The target is a peptidase from Thiodictyon, possibly just one domain of it. The binding site is a surface of strands and loops, with hydrophobic side chains bordered by charged ones. The binder is a 63-residue minibinder.

Target sequence: MTDHTPADTDCSRQEPYALQVLGEEMAPEFPHGCIVIVAPGDRRDPGSYVFAQVAGVRWFRKYVRDPQGAEYLIAEHPDYPPISLAGRDWDVLGVIVQRNIRRRIKHYP

Starting binder: QPAEAVAGSLREFPVRRLRRDGDYFLYAAEVEDLDGNPYVLYFWMRTDGKSVESTEKYEELPR

Structure prediction before any mutation:
């Protein structure tokens, strides 16, 4: 088991992101204008909020599994339909670990 | 295809690593509220990236 990367570390993209959420898709939990901190990586625990890429399109959504184990990305706002991940080319880019609303902070495990 | 995010608009702000204290890095995110007022949000993150411990600190920046 030998890792090899040319001239850089194995973990080259490890810095957190600070993103502002614009729009209502993740309201009310992530209201328009709130700030989220994203921990980069591929972690995806059911119920966590993720920044993900599905067939080249980037989404901020909640990662869930149904009782049969099928995987979905869902919006907090009920008017936005689920995205089925079955058979799709998709990756987690990072997991939401903090939300800031008007300088009030919530942490996510 | 454009560079901006197409699904649920997101605006990125710069984040700087300030220092390390044991198993944690301290970061500063230079952000804005919706009115364009800048402020700094400080947070700690484990060096392995697995958990975040925020401080309830922030710093208003002049406009």

All structures and binding effects here are computed; none was measured in a laboratory.

The binder's first strand pairs its backbone with target Ala18 and Gln20, while its later strands lie across target Pro16, Ile35 and Ile37. Each step applies two swaps to the best design so far, initially the starting binder, and is compared with that design.

Does the A7G, F43Y variant gain or lose affinity?

Prediction: It loses affinity. Binder position 7, in a loop, only grazes the target either way. On the fourth strand, Tyr43 rests on target Pro16 and Ile37 as phenylalanine did. The added hydroxyl may suit this nonpolar patch poorly, though binder Ser54 also loses its backbone hydrogen bond to target His107.

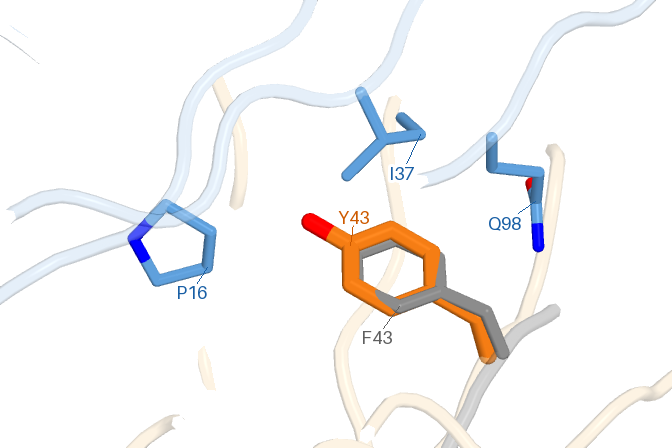
F43Y beside target Pro16, Ile37 and Gln98, with the old side chain gray, the new one orange and target residues blue. Throughout, dashed lines are the polar contacts of just the one model drawn; the description keeps to bonds found in a majority of the models.

Do Y39F and V52R give the binder better affinity?

Prediction: No, about equal affinity. Fourth-strand position 39 makes little contact with either ring. In a binder loop, Arg52 gives up valine's packing on target Val97 and approaches the like charge of target Arg43. A new backbone hydrogen bond from binder Ala7 to target Arg58 may compensate. Neither swap is kept.

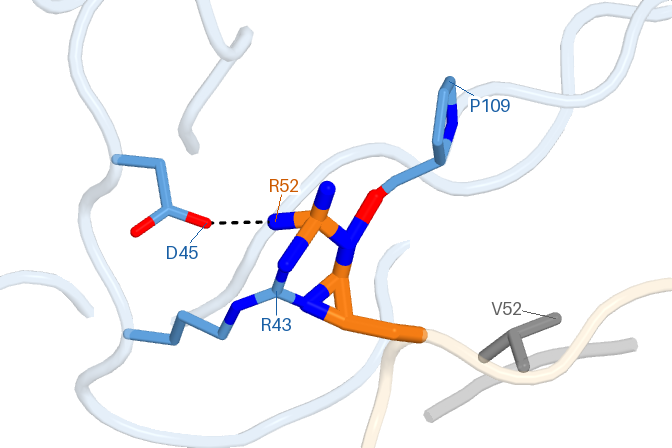
V52R near target Arg43, Asp45 and Pro109, with the old binder laid onto the new pose.

Do A29N and L34M bring about stronger binding?

Prediction: No, binding weakens greatly. Third-strand Asn29 puts a polar amide near target Ala18, Ile35 and Ile37, plausibly a poor match for such greasy neighbors. Loop residue Met34 keeps leucine's contact with target Gly33 but not His32, and binder Val15 slips off target Ala18.

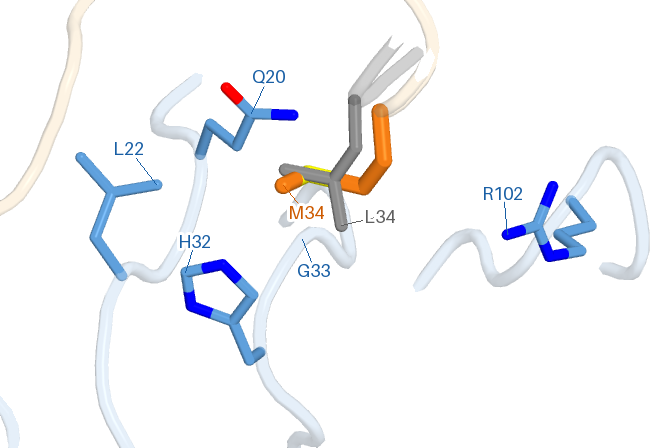
L34M near target His32 and Gly33.

True or false: V15N with E53Y makes this a weaker binder.

Prediction: True, it becomes much weaker. Binder Val15, in the loop after the first strand, packs on target Tyr17 and Ala18. Asparagine trades that for a hydrogen bond to the backbone of target Pro16. Fifth-strand position 53 has no steady contact before or after, so suspicion falls on the lost nonpolar packing.

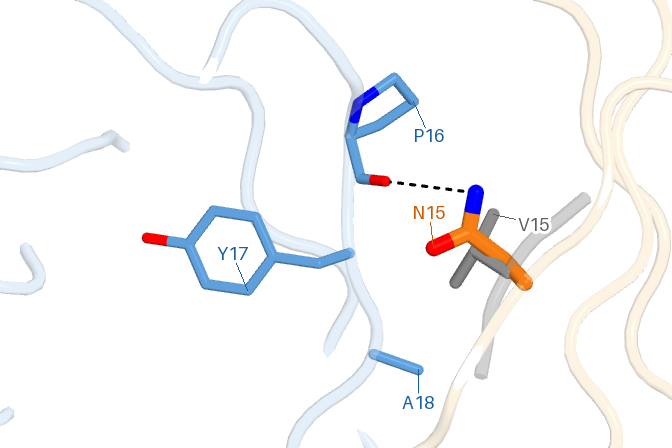
V15N beside target Pro16, Tyr17 and Ala18.

Following F13L and D33N, how does the binder compare?

Prediction: It binds comparably. First-strand Leu13 keeps the backbone hydrogen bond to target Ala18 and the packing on target Gln20 and Ile35, and now packs on Ala18 too, so a ring seems dispensable here. Third-strand position 33 loses only a glancing contact. The starting binder remains the best design so far.

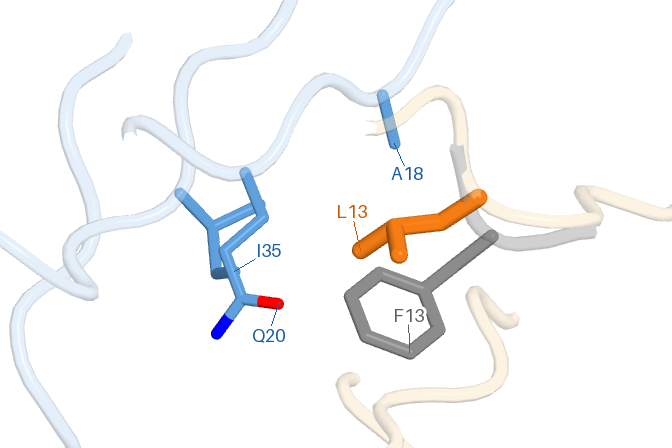
F13L among target Ala18, Gln20 and Ile35.

Does the V15Y, F43L variant gain or lose affinity?

Prediction: It loses a great deal. The original binder residues pack on target Tyr17 and Ala18 (Val15) and Pro16 and Ile37 (Phe43). The variant cannot be placed reliably on the target, so its contacts offer no explanation. Tyrosine may be too bulky for valine's place, but either swap could be responsible.

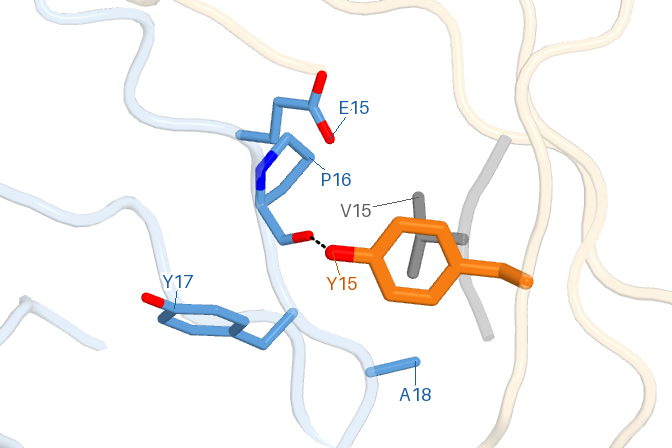
V15Y near target Glu15, Pro16, Tyr17 and Ala18.

Do L34V and K57W give the binder better affinity?

Prediction: Yes, better affinity. The smaller Val34 preserves the loop's packing on target His32 and Gly33, and neighboring binder Asp35 gains a salt bridge to target Arg102. On the fifth strand, a lysine without steady contact becomes a tryptophan lying against target Ile105. Adding nonpolar surface and removing positive charge near the target's arginines could both help. The pair is carried forward in the new best design so far.

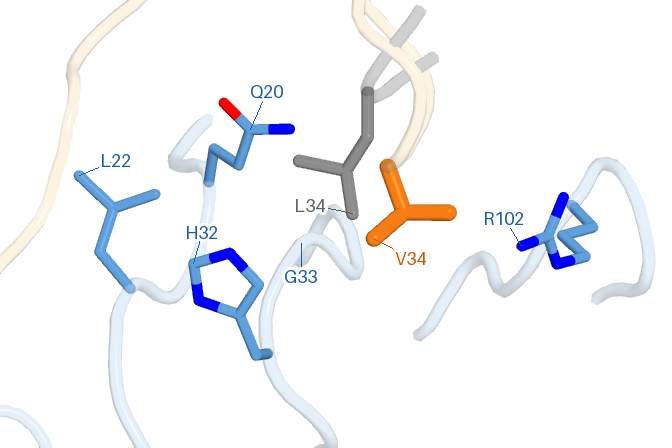
L34V near target His32, Gly33 and Arg102.

Do E12Q and V15N bring about stronger binding?

Prediction: No, binding weakens greatly. First-strand Gln12 still packs on target Leu19 and adds Tyr17, but lacks the charge for glutamate's salt bridge to target Arg13. Binder Asn15 again replaces packing, here on target Pro16 and Ala18, with a hydrogen bond. Two large losses sharing V15N implicate it, although it is never tested alone.

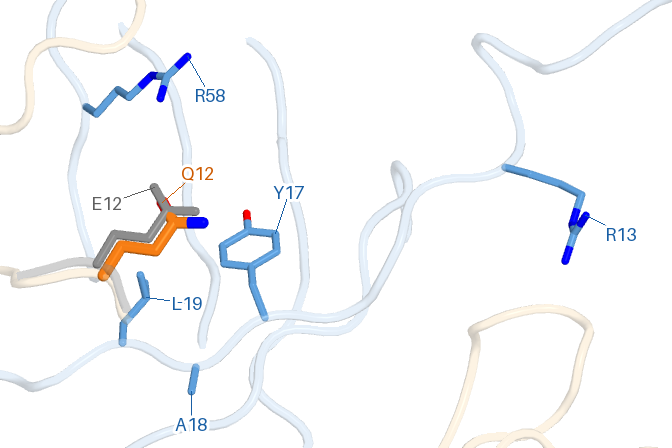
E12Q near target Arg13, Tyr17 and Leu19.

True or false: S9G with W57L makes this a weaker binder.

Prediction: False; its binding barely shifts. Just before the first strand, Gly9 loses serine's packing on target Leu22 but retains the backbone hydrogen bond, which needs no side chain. Binder Leu57 leans on target Arg103 instead of Ile105, suggesting that tryptophan is replaceable. Neither swap is adopted.

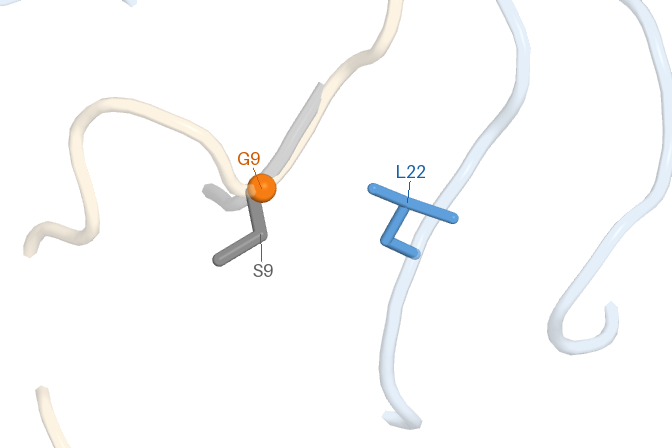
S9G beside target Leu22.

Following E53T and W57Y, how does the binder compare?

Prediction: It binds comparably. Binder position 53 loses only a faint touch on target His107. Binder Tyr57 leaves target Ile105 for Arg102 and Arg103, whose long side chains offer surface to a ring. That may offset the contacts binder Asp33 and Tyr39 lose with target Arg103. The best design so far stands.

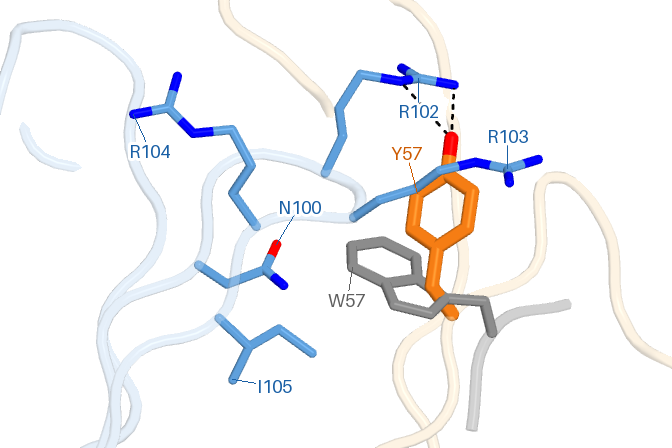
W57Y near target Arg102, Arg103 and Ile105.

Does the A7P, E53R variant gain or lose affinity?

Prediction: Neither; affinity is conserved. Like alanine, binder Pro7 merely brushes the target, and binder Arg53 finds no steady partner. Both positions are peripheral, which probably explains why a stiffer loop and a reversed charge matter so little. These swaps are set aside.

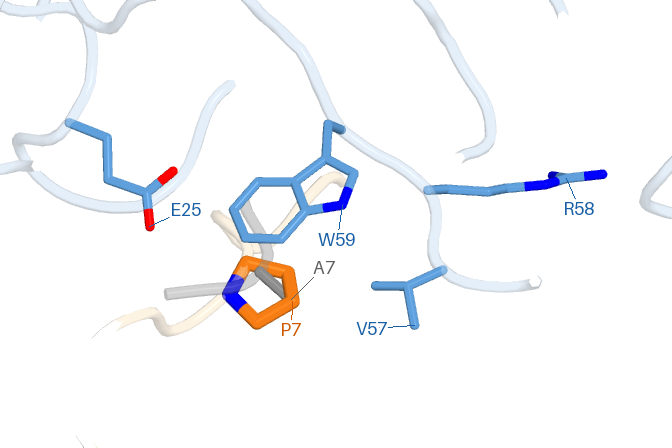
A7P near target Glu25 and Trp59.

Do F13Y and V31T give the binder better affinity?

Prediction: No, poorer affinity. Binder Tyr13 adds a hydrogen bond to target Gln20, and both it and third-strand Thr31 still pack on target Ile35. However, each brings a hydroxyl to a hydrophobic contact, where shedding water may be costly. The salt bridges from binder Asp33 and Asp35 to target Arg103 and Arg102 also disappear.

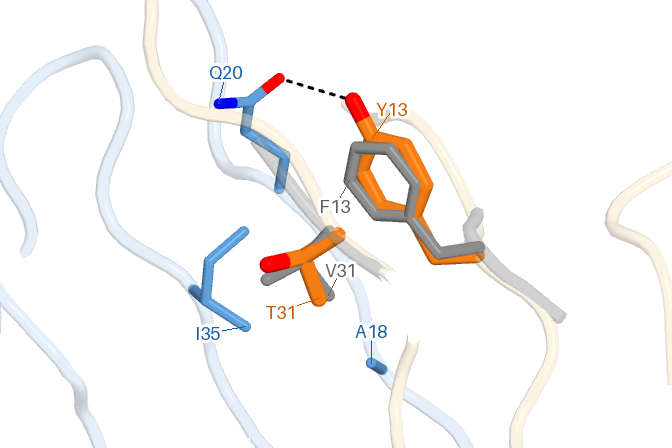
F13Y and V31T around target Ala18, Gln20 and Ile35.

Do S9I and V52D bring about stronger binding?

Prediction: No, binding weakens. Binder Ile9 packs on target Leu22 but loses the backbone hydrogen bond that serine and glycine make. Binder Asp52 exchanges packing on target Val97 for a backbone hydrogen bond to target His107. The bridges to target Arg102 and Arg103 break again, leaving several possible causes.

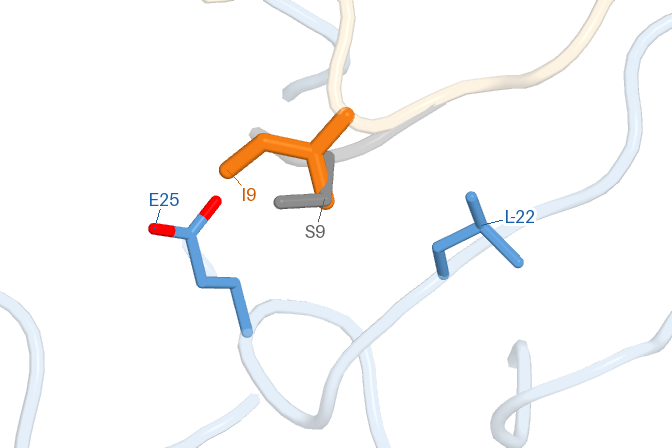
S9I near target Leu22 and Glu25.

True or false: F13L with L41M makes this a weaker binder.

Prediction: True, it becomes weaker. Binder Leu13 makes the same contacts as before, and fourth-strand Met41 keeps leucine's packing on target Ile37 while reaching Asn100. Yet binder Val34 leaves target His32 and Gly33, and binder Asp33 loses its bridge to target Arg103. Since F13L was tolerated earlier, methionine is the likelier cause, though that pairing and background differed.

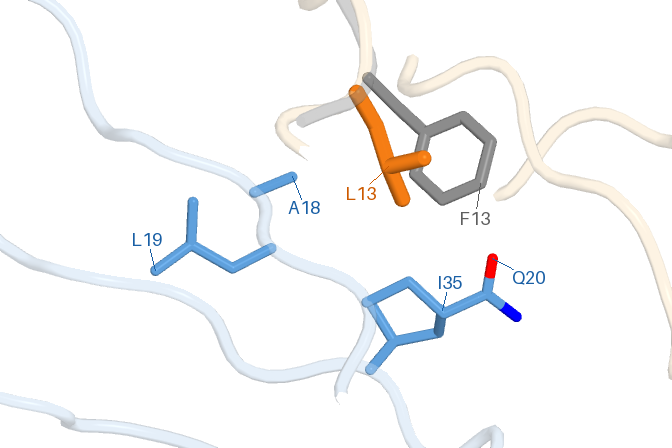
F13L among target Ala18, Leu19, Gln20 and Ile35.

Following Y39D and W57E, how does the binder compare?

Prediction: It binds worse. In the best design so far, Tyr39 hydrogen-bonds to target Asn100 and packs on target Arg103. Aspartate instead forms a salt bridge to that arginine, while binder Glu57 makes no steady contact. The pose shifts, and binder Asp33 and Asp35 lose their bridges. Extra negative charge apparently cannot replace the two rings.

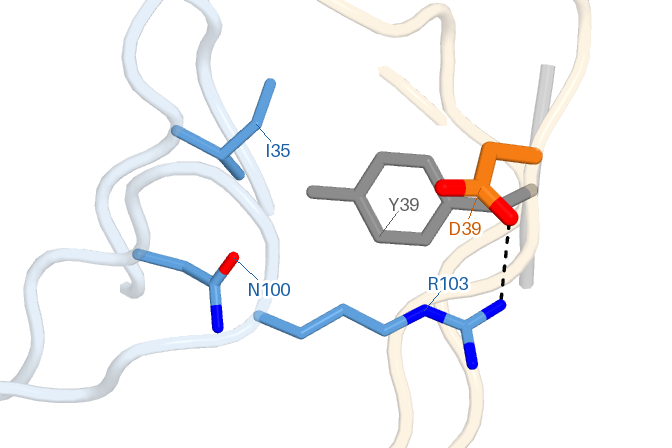
Y39D near target Ile35, Asn100 and Arg103.

Does the V6L, F13Y variant gain or lose affinity?

Prediction: It loses affinity. In the binder's opening loop, Leu6 loses valine's packing on target Tyr80. Binder Tyr13 again hydrogen-bonds to target Gln20, but stops packing on it. Both variants with this tyrosine fare worse, hinting that the bond does not repay the added polarity.

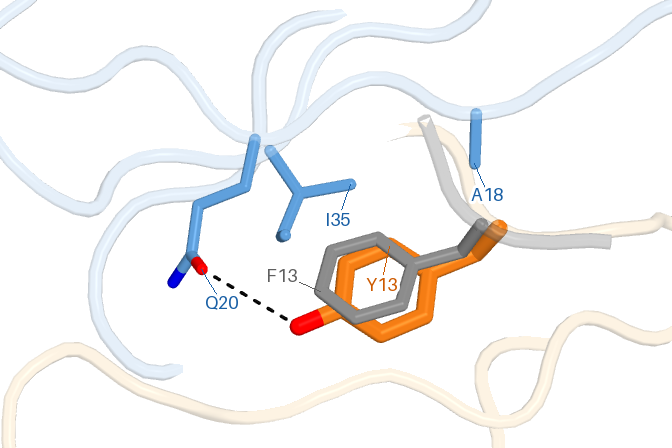
F13Y among target Ala18, Gln20 and Ile35.

Do S9G and F43I give the binder better affinity?

Prediction: Yes, better affinity. Binder Gly9 keeps its backbone bond to target Leu22, and Ile43 packs on target Ile37 while releasing Pro16. Binder Phe13 gains packing on target Ala18, and Asp33 a backbone hydrogen bond to target Gln20. Binder Arg17 trades its bridge to target Glu15 for a hydrogen bond to Gln14. Isoleucine favors strands and may seat the sheet better, but neither swap is tested alone. Both are carried forward.

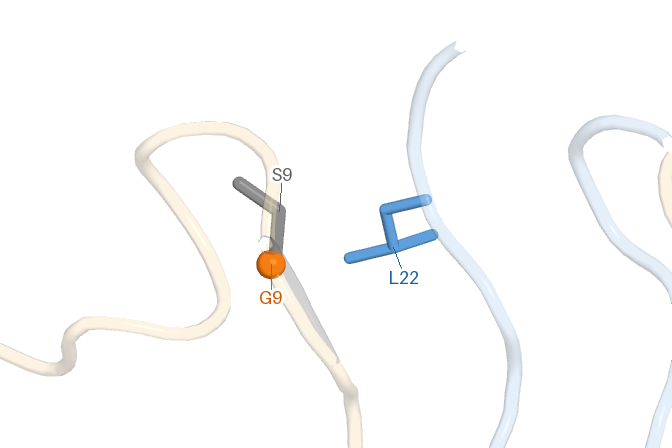
S9G beside target Leu22.

Do G9R and D33Y bring about stronger binding?

Prediction: No, binding weakens. Binder Arg9 retains the backbone bond and adds packing on target Leu22. Binder Tyr33 packs on target Gly33 and Arg102, but forfeits aspartate's bridge to target Arg103 and backbone bond to Gln20. Binder Tyr39 also stops packing on target Asn100 and Arg103. Disrupting this network probably outweighs the new packing.

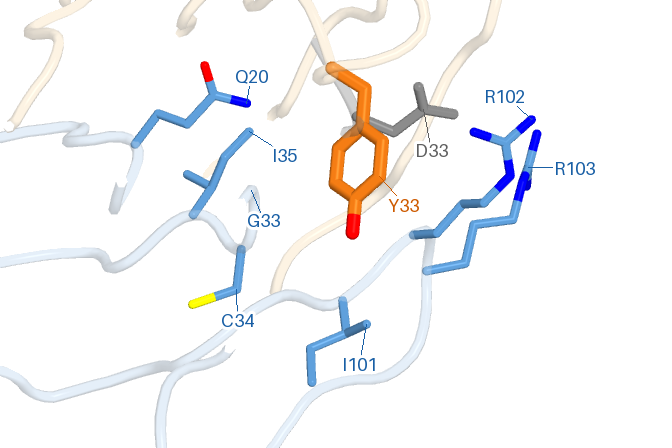
D33Y near target Gln20, Gly33, Arg102 and Arg103.

The best design overall carries S9G, L34V, F43I and K57W. It is predicted to bind far better than the starting binder, with a confidently modelled interface.

Final binder: QPAEAVAGGLREFPVRRLRRDGDYFLYAAEVEDVDGNPYVLYIWMRTDGKSVESTEWYEELPR

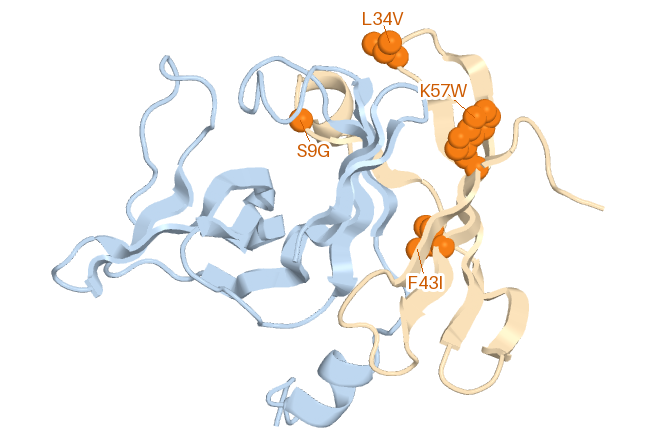
The final complex, with the target pale blue, the binder pale orange and side chains that differ from the start as orange spheres.

For this target, the predictions favor backbone pairing from binder positions 9, 11 and 13 to target Leu22, Gln20 and Ala18, supported by nonpolar side chains. Binder Leu10, never varied, sits among target Leu19, Val21, Phe51 and Phe60. Phenylalanine or perhaps leucine at 13 and valine at 31 cover target Ile35. Valine at 15 fits against target Pro16 and Ala18, valine at 34 against His32 and Gly33, and isoleucine at 43 against Ile37.

Around target Arg102 and Arg103, they favor a mix of charge and packing: binder Asp33 and Asp35 for salt bridges, Tyr39, and tryptophan, tyrosine or leucine at 57. Binder positions 7 and 53 appear permissive. Although the swaps all come in pairs, the predictions argue against asparagine or tyrosine at 15, added polarity at 13, 29, 31 or 43, and acids in place of the rings at 39 and 57.